User: The target is a phage protein from an unclassified Paenibacillus.

Target sequence: MELVEKNHLKINYPKGFYLVKQIIDELDPVDLLDMGAPEDEHDFLTADVLKILIDDRLEEVKQLLINAYSDYGFGVEKVVDEHKESFYKKIEDTTIKINSIYNAVKEEAILS

Starting binder: QNRNRKYYEYFSVKVGKDEYKFLKYEEEGELKIRIKIINEDSDPLLTQEKGEWFDIDGNKVTLPEEIKEIVKKLQ

Predicted complex (target, then binder):
């Protein structure tokens, strides 16, 4: 996603962006925020998820989250076998949380 | 997915009871290393300045020799 599109989504869907950001920063892919990355480190991923929700493509959220780790350079192929269940469990739990805020995102998108 | 950063290494090493988490990354063409020390009571995050290690309050932290050798290999 380009910077201009990310900024557009953040400005025009601020409630949706905030709701998704809380979930994505809690996931904290690769523990980047925990390791001191800026608070906006995951904002492109947040925008990608938000766009999927606005476009009614909920089925793509899980794979988008998996791909985000690969995009950071630490995809599932680098997760040791003992930790693969935990990795997928975190992705599944995050997908459920994103599903839970979907209606609020759509309500904002309709009113905008 | 910060366009200003590329991430190269993320791993842990245990020394005694303490766990040392390492993140090697590049920001604006400069290689950087961050270390988080995880022990029972705290998890300080360290940054490097001029070869020395400091916590978020600016206190100097001395690393075990094993950890110092790992830092040399990452640089």
């Amino acid at each position: 996603m380009e910077l201009v599109e990310k900024n557009h989504l953040k400005i025009n869907y601020p409630k949706g962006f905030y709701l998704v950001k809380q979930i994505i920063d809690e996931l904290d892919p690769v523990d980047l925020l925990d390791m001191g990355a800026p608070e906006d480190e995951h904002d492109f991923l947040t925008a990608d998820v938000l766009k999927i929700l606005i476009d009614d493509r909920l089925e793509e959220v899980k794979q988008l989250l998996i791909n985000a780790y690969s995009d950071y350079g630490f995809g599932v192929e680098k997760v040791v076998d003992e930790h693969k269940e935990s990795f997928y469990k975190k992705i599944e739990d995050t997908t459920i949380k994103i599903n839970s805020i979907y209606n609020a995102v759509k309500e904002e998108a309709i009113l905008s | 997915q910060n366009r200003n950063r590329k991430y190269y290494e993320y791993f842990s090493v245990k020394v005694g009871k303490d766990e040392y988490k390492f993140l090697k990354y590049e920001e604006e063409g400069e290689l950087k290393i961050r270390i988080k020390i995880i022990n029972e009571d705290s998890d300080p995050l360290l940054t490097q300045e001029k070869g020395e290690w400091f916590d978020i309050d600016g206190n100097k932290v001395t690393l075990p020799e094993e950890i110092k050798e790992i830092v040399k290999k990452l640089q």

Reply: All the structures and binding effects discussed here are computed predictions, and none has been measured.

User: The first trial puts leucine in place of Phe22 and isoleucine in place of Arg34 in the binder. Both original residues, on strands 2 and 3 respectively, only graze the target's Met35. What happens?

Reply: The modelled interface improves, and both mutations are carried forward. The new residues also just graze Met35, so the contacts don't explain the gain, and neither mutation can take the credit alone.

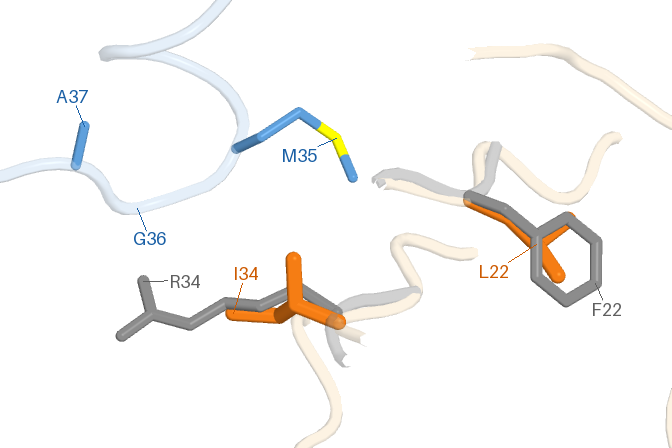
Leucine in place of Phe22 and isoleucine in place of Arg34, with old side chains gray, new ones orange, and the target's Met35, Gly36 and Ala37 blue. The close-ups each come from a single predicted structure, whose polar contacts are dashed; the text follows the consensus of the predictions, so the two can differ.

User: Building on that, what about phenylalanine back in place of Leu22, with serine in place of Gln48? Leu22 skims target Met35, while Gln48, on strand 4, has no lasting contact with the target.

Reply: The calculation strongly disfavors the pair, so it is dropped. Phe22 still skims Met35 and Ser48 finds no stable partner, which leaves the loss unexplained.

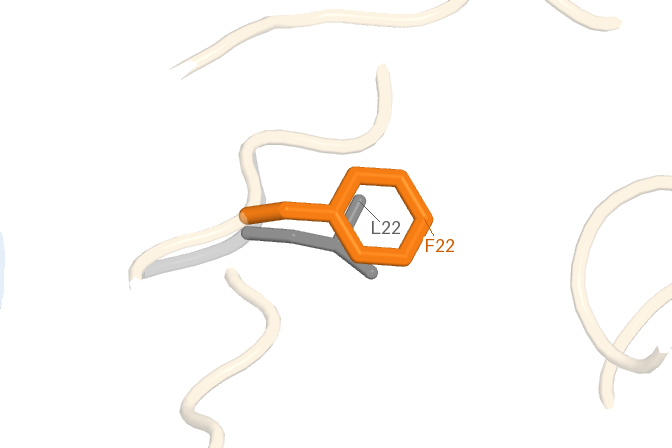
Phenylalanine in place of Leu22, with no target residue near enough to draw.

User: The binder's Lys36, on strand 3, lies against target Asp34 and Met35, forming a salt bridge with Asp34 and a hydrogen bond to its backbone. How does arginine in place of Lys36 fare?

Reply: The modelled interface deteriorates, and lysine stays. Arginine keeps the salt bridge, hydrogen bond and Met35 contact, and the binder's Ile34 now rests on Met35, but the packing against Asp34 goes. The broader guanidinium group may fit less snugly despite its matching charge.

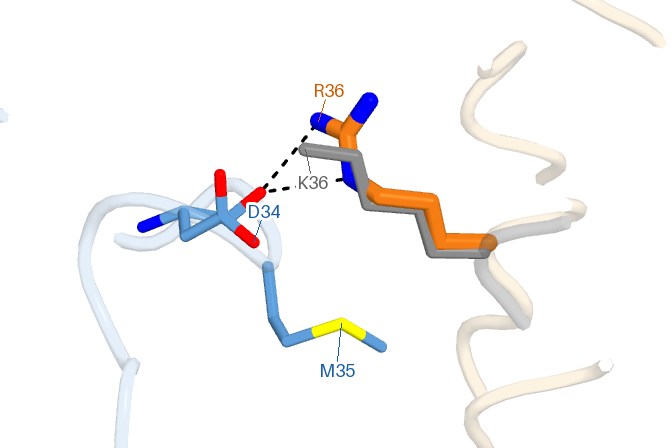
Arginine in place of Lys36, with target Asp34 and Met35.

User: Next is tyrosine in place of Arg5, with valine in place of Ile38. Arg5, in the binder's N-terminal loop, brushes target Ala37, Pro38 and Glu41; Ile38, on strand 3, makes no consistent target contact.

Reply: This is heavily disfavored by the calculation and set aside. The binder can no longer be placed reliably. Removing a positive charge near an acidic surface could be responsible, but the two mutations aren't separated.

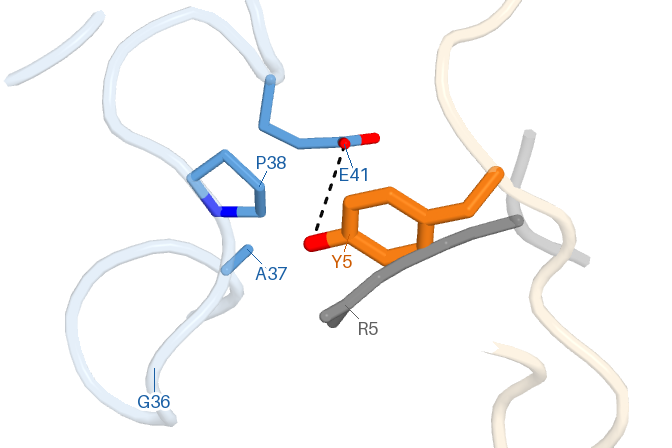
Tyrosine in place of Arg5, with target Gly36, Ala37, Pro38 and Glu41.

User: What about leucine in place of Lys36, the binder residue that pairs with target Asp34 and leans on Met35?

Reply: The modelled interface deteriorates sharply, so lysine is retained. No dependable binding arrangement emerges. Leucine offers hydrocarbon for packing, but its side chain can form neither a salt bridge nor a hydrogen bond with Asp34, which probably matters.

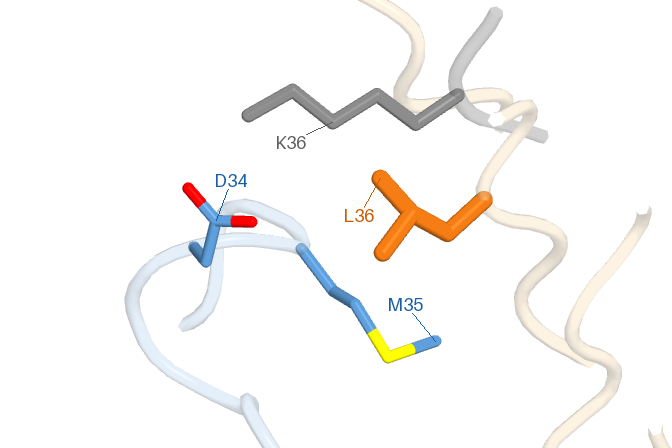
Leucine in place of Lys36, with target Asp34 and Met35.

User: On strand 1, the binder's Tyr7 sits against target Leu32, Glu41 and Phe74 and hydrogen-bonds to Glu41. What does phenylalanine in place of Tyr7 do?

Reply: It is strongly disfavored by the calculation and is not kept. The binder's position becomes uncertain. Since phenylalanine lacks only the hydroxyl, the hydrogen bond to Glu41 is likely an important anchor.

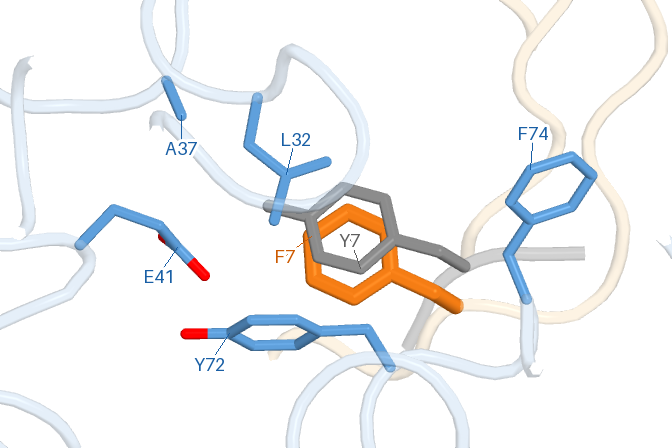
Phenylalanine in place of Tyr7, with target Leu32, Ala37, Glu41, Tyr72 and Phe74.

User: And lysine in place of Val13, a strand 1 residue with no persistent target contact?

Reply: There is a large deterioration in the modelled interface, and valine stays. Lys13 doesn't engage the target either, although the binder's Lys21 gains a salt bridge with target Asp34. The contacts don't account for the result; valine suits beta strands well and may support the fold.

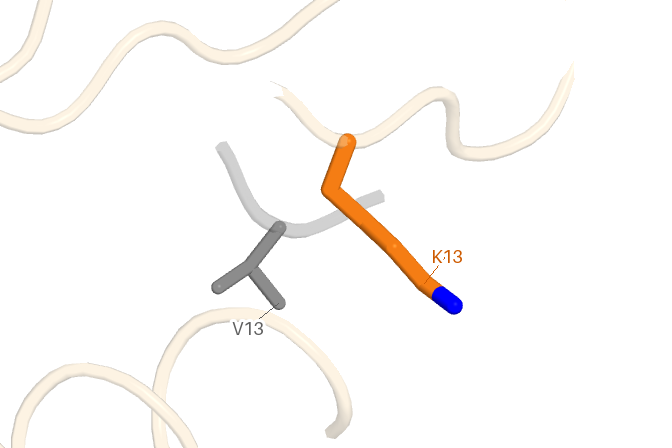
Lysine in place of Val13, with no target residue close enough to show.

User: The binder's Ile34 makes only glancing contact with target Met35. What comes of tyrosine in place of Ile34?

Reply: The calculation disfavors it by a wide margin, so isoleucine remains. There is no trustworthy placement from which to read contacts. A large aromatic ring might crowd the side chains gathered around Met35.

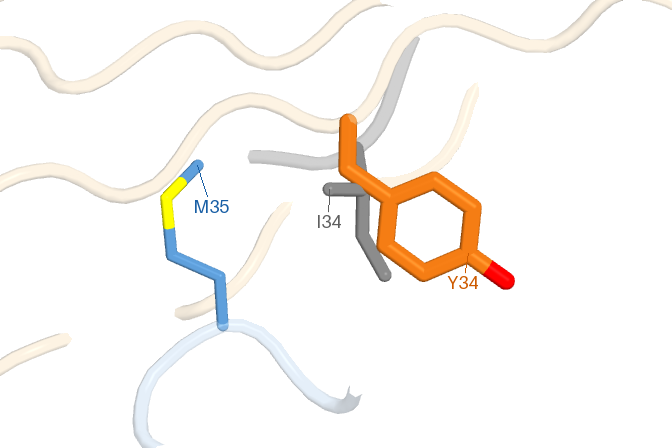
Tyrosine in place of Ile34, with target Met35.

User: How about leucine in place of Tyr7, whose ring meets target Leu32 and Phe74 and whose hydroxyl bonds to Glu41?

Reply: The modelled interface deteriorates greatly, and tyrosine is kept. As with phenylalanine, the predicted complex is ill defined. Both replacements lack the hydroxyl, suggesting that hydrophobicity alone is insufficient here.

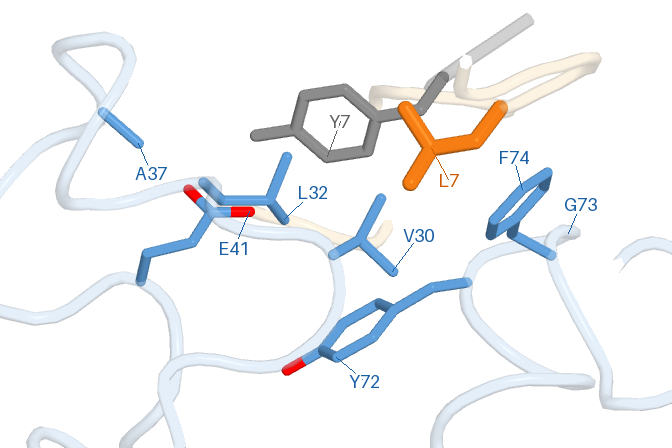
Leucine in place of Tyr7, with target residues including Leu32, Glu41, Tyr72 and Phe74.

User: The next trial combines histidine in place of Arg5 with valine in place of Ile35. Arg5 lightly touches target Ala37, Pro38 and Glu41, and the binder's Ile35, on strand 3, just reaches the target's Met35.

Reply: The combination is strongly disfavored by the calculation, and neither mutation is adopted. The binder has no clear predicted position. Histidine is shorter than arginine and mostly neutral, while valine could loosen the binder's own packing; this trial can't distinguish those effects.

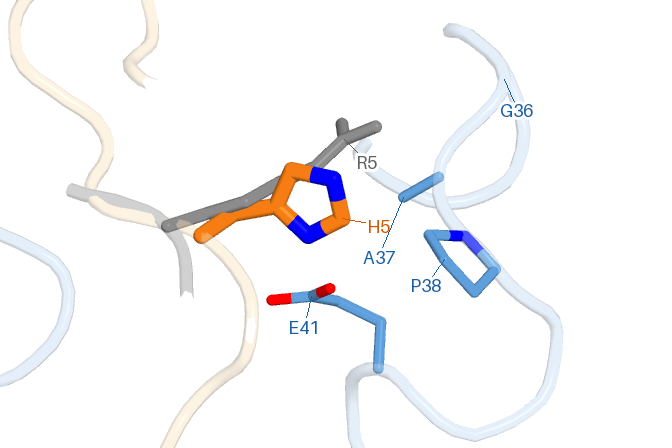
Histidine in place of Arg5, with target Gly36, Ala37, Pro38 and Glu41.

User: What about proline in place of both Arg3 and Ile37? Arg3, in the loop, grazes target Glu41, and Ile37, on strand 3, has no regular target partner.

Reply: The modelled interface deteriorates, so both are discarded. The loop does gain contacts: Pro3 and Asn2 meet target Phe44, Gln1 meets target Tyr72, and Arg5 forms a salt bridge with target Asp40. However, the binder's Tyr10 loses its hydrogen bond and packing with target Asp31. That loss may outweigh the gains, and proline, lacking a backbone NH, may also disturb strand 3.

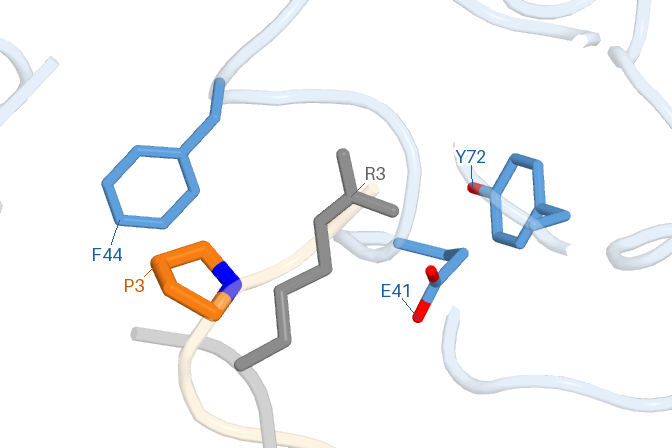
Proline in place of Arg3, with target Glu41, Phe44 and Tyr72.

User: In the same loop, Asn4 has no sustained contact with the target. What happens with arginine in place of Asn4?

Reply: The modelled interface improves greatly, making this the best design so far. Arg4 lies against target Pro38 and forms a salt bridge with Asp40. The binder's Arg3 also gains a hydrogen bond to the backbone of target Asp71, and its Ile34 settles against target Met35. The long, positive side chain apparently reaches a carboxylate that asparagine cannot, perhaps steadying the whole loop.

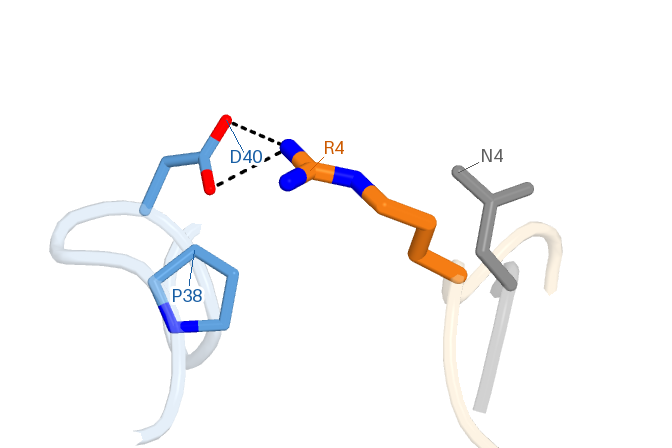
Arginine in place of Asn4, with target Pro38 and Asp40.

User: With Arg4 carried forward, consider phenylalanine in place of Tyr7 plus leucine in place of Tyr8. Tyr7 now contacts target Tyr72 as well as Leu32, Phe74 and its hydrogen-bond partner Glu41, while neighboring Tyr8 brushes target Phe74.

Reply: The calculation heavily disfavors this, and both tyrosines stay. No reliable complex is predicted. Removing the Tyr7 hydroxyl had the same effect earlier, so the result says little about Tyr8.

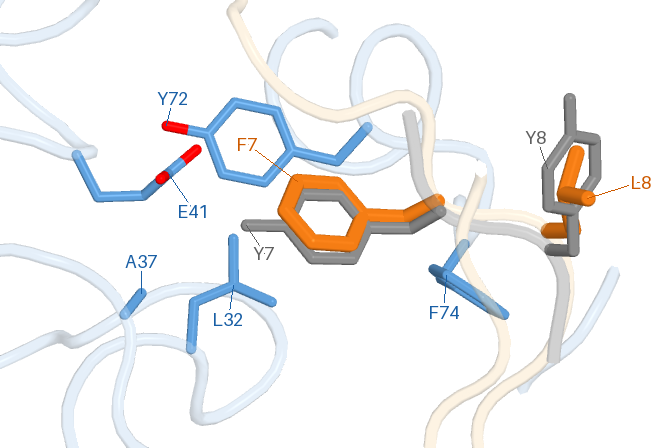
Phenylalanine in place of Tyr7 and leucine in place of Tyr8, with target residues including Leu32, Glu41, Tyr72 and Phe74.

User: What of tyrosine in place of Glu9 with phenylalanine in place of Leu45? Glu9, on strand 1, skims target Phe74, and Leu45, on strand 4, rests on target Met35.

Reply: The modelled interface deteriorates steeply, and the pair is dropped. Each new residue keeps its predecessor's contact. The binder's Lys21 gains a salt bridge with target Asp34, while its Asn2 loses a hydrogen bond to target Glu2. Extra bulk may shift the fit, but neither mutation can be singled out.

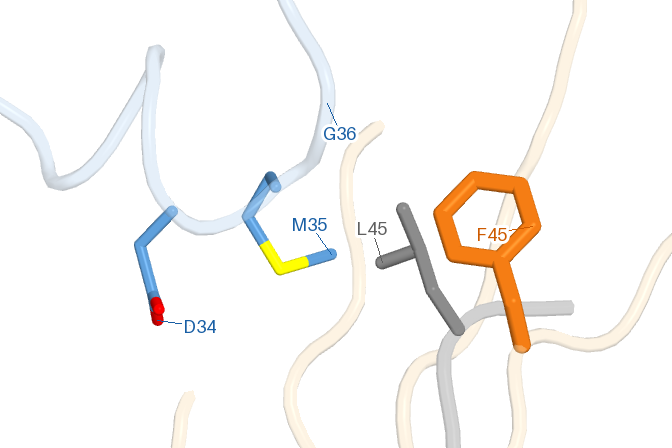
Phenylalanine in place of Leu45, with target Asp34, Met35 and Gly36.

User: In the best design so far, Arg5 sits against target Pro38. How does histidine in place of Arg5 fare by itself?

Reply: It is strongly disfavored by the calculation, so arginine remains. The binder's placement is again doubtful, this time through that mutation alone. Arg5 has no salt bridge in the best design so far, but its length and charge probably suit the acidic surroundings of Pro38.

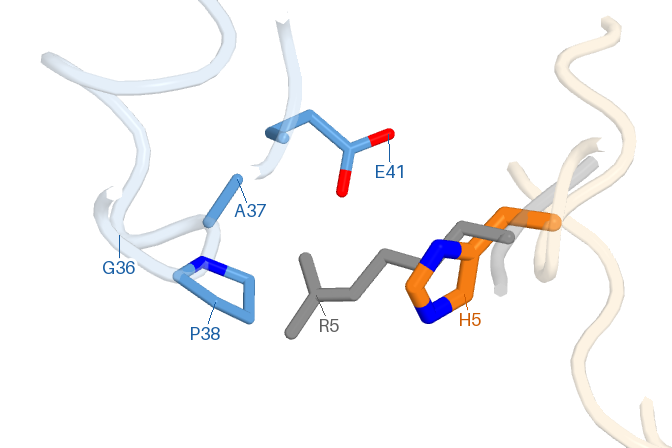
Histidine in place of Arg5, with target Gly36, Ala37, Pro38 and Glu41.

User: And glutamine in place of Lys36, which still touches target Met35 and holds Asp34 through packing, a salt bridge and a hydrogen bond to its backbone?

Reply: The modelled interface deteriorates severely, and lysine stays. Glutamine hydrogen-bonds to Asp34 and touches Met35, but the salt bridge is gone, and the binder's Tyr7 loses contact with target Tyr72. Neutral glutamine and leucine both cost more than arginine does, suggesting that charge matters most here and shape comes second.

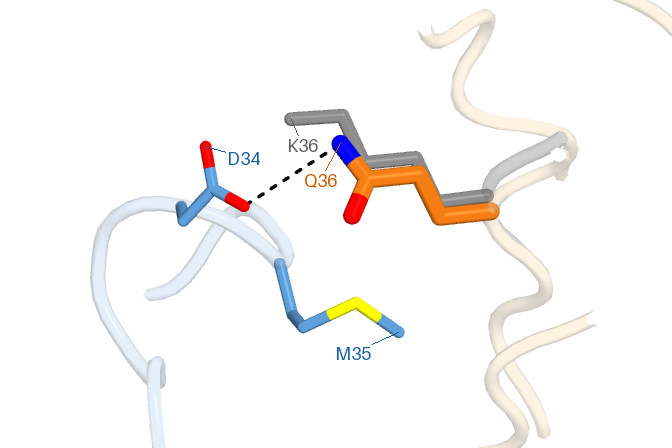
Glutamine in place of Lys36, with target Asp34 and Met35.

User: On strand 2, the binder's Lys21 forms a salt bridge with target Asp31 and lies along Met35. What about valine in place of Lys21?

Reply: The calculation disfavors it, and it is not adopted. Valine keeps the Met35 contact but cannot pair with Asp31, and the binder's Tyr10 and Ile34 both lose their packing against Met35. Lysine seems to supply a useful charge while helping those residues stay seated.

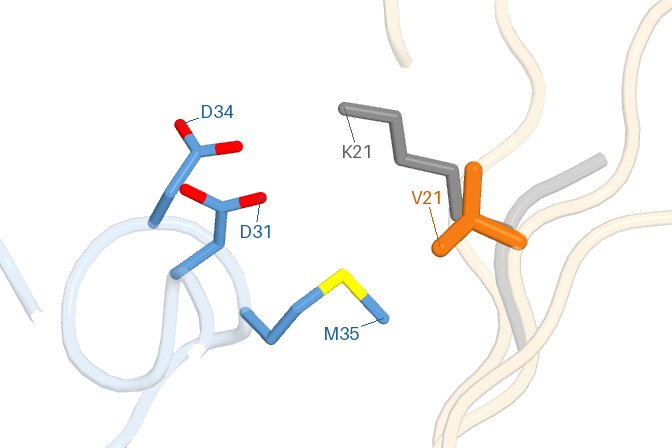
Valine in place of Lys21, with target Asp31, Asp34 and Met35.

User: What follows from isoleucine in place of Leu22, which has just a marginal contact with target Met35?

Reply: The modelled interface is essentially unchanged, and leucine is retained. Isoleucine's contact with Met35 is equally marginal, so these similar hydrophobic side chains appear interchangeable here.

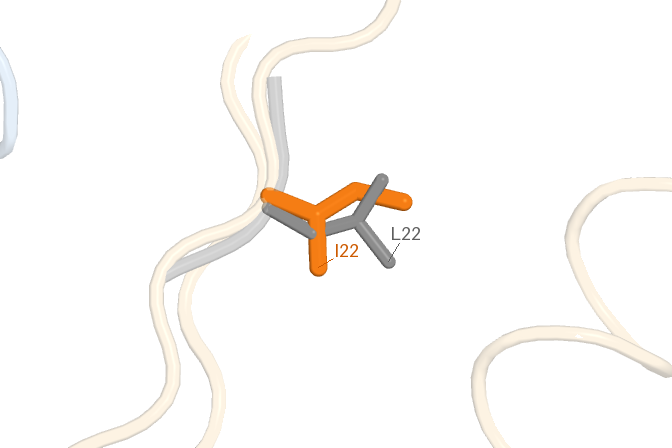
Isoleucine in place of Leu22, with no target residue near enough to appear.

User: Which design is best overall?

Reply: It has arginine in place of Asn4, leucine in place of Phe22 and isoleucine in place of Arg34. The calculation strongly favors it over the starting binder, and its interface is predicted with confidence.

Final binder: QNRRRKYYEYFSVKVGKDEYKLLKYEEEGELKIIIKIINEDSDPLLTQEKGEWFDIDGNKVTLPEEIKEIVKKLQ

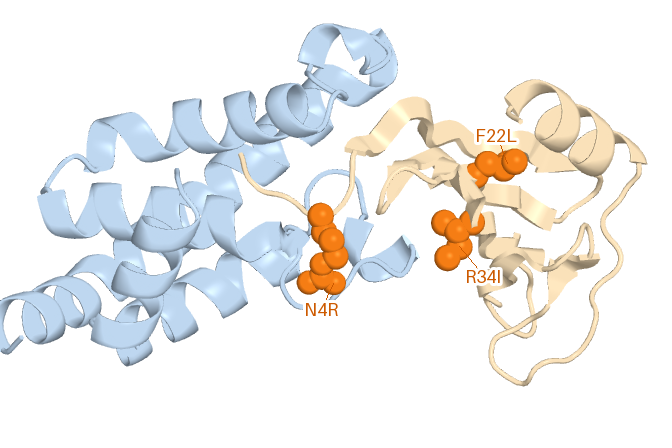
The whole final complex, with the target pale blue, the binder pale orange and the side chains that differ from the start as orange spheres.

User: So what does this target want from a binder?

Reply: The predictions favor positive side chains placed to meet the target's aspartates: arginine at binder position 4 for Asp40, lysine at 21 for Asp31 and lysine at 36 for Asp34, along with arginine at 5 beside target Pro38. They also favor tyrosine at 7, with its ring against target Leu32, Tyr72 and Phe74 and its hydroxyl bonded to Glu41.

The binder's Tyr10 hydrogen-bonds to target Asp31 and joins the binder's Leu23, Ile34 and Leu45 in a hydrophobic surface around target Met35. Tyr10 and Leu23 are never mutated, so their roles rest on modelled contacts alone.

The predictions disfavor losing the Tyr7 hydroxyl, removing the charge at binder positions 5, 21 or 36, and putting tyrosine at 34. Positive charge alone isn't enough, since arginine at 36 and lysine at 13 are disfavored too. What they favor is a charge on a side chain whose reach and shape fit its acidic partner.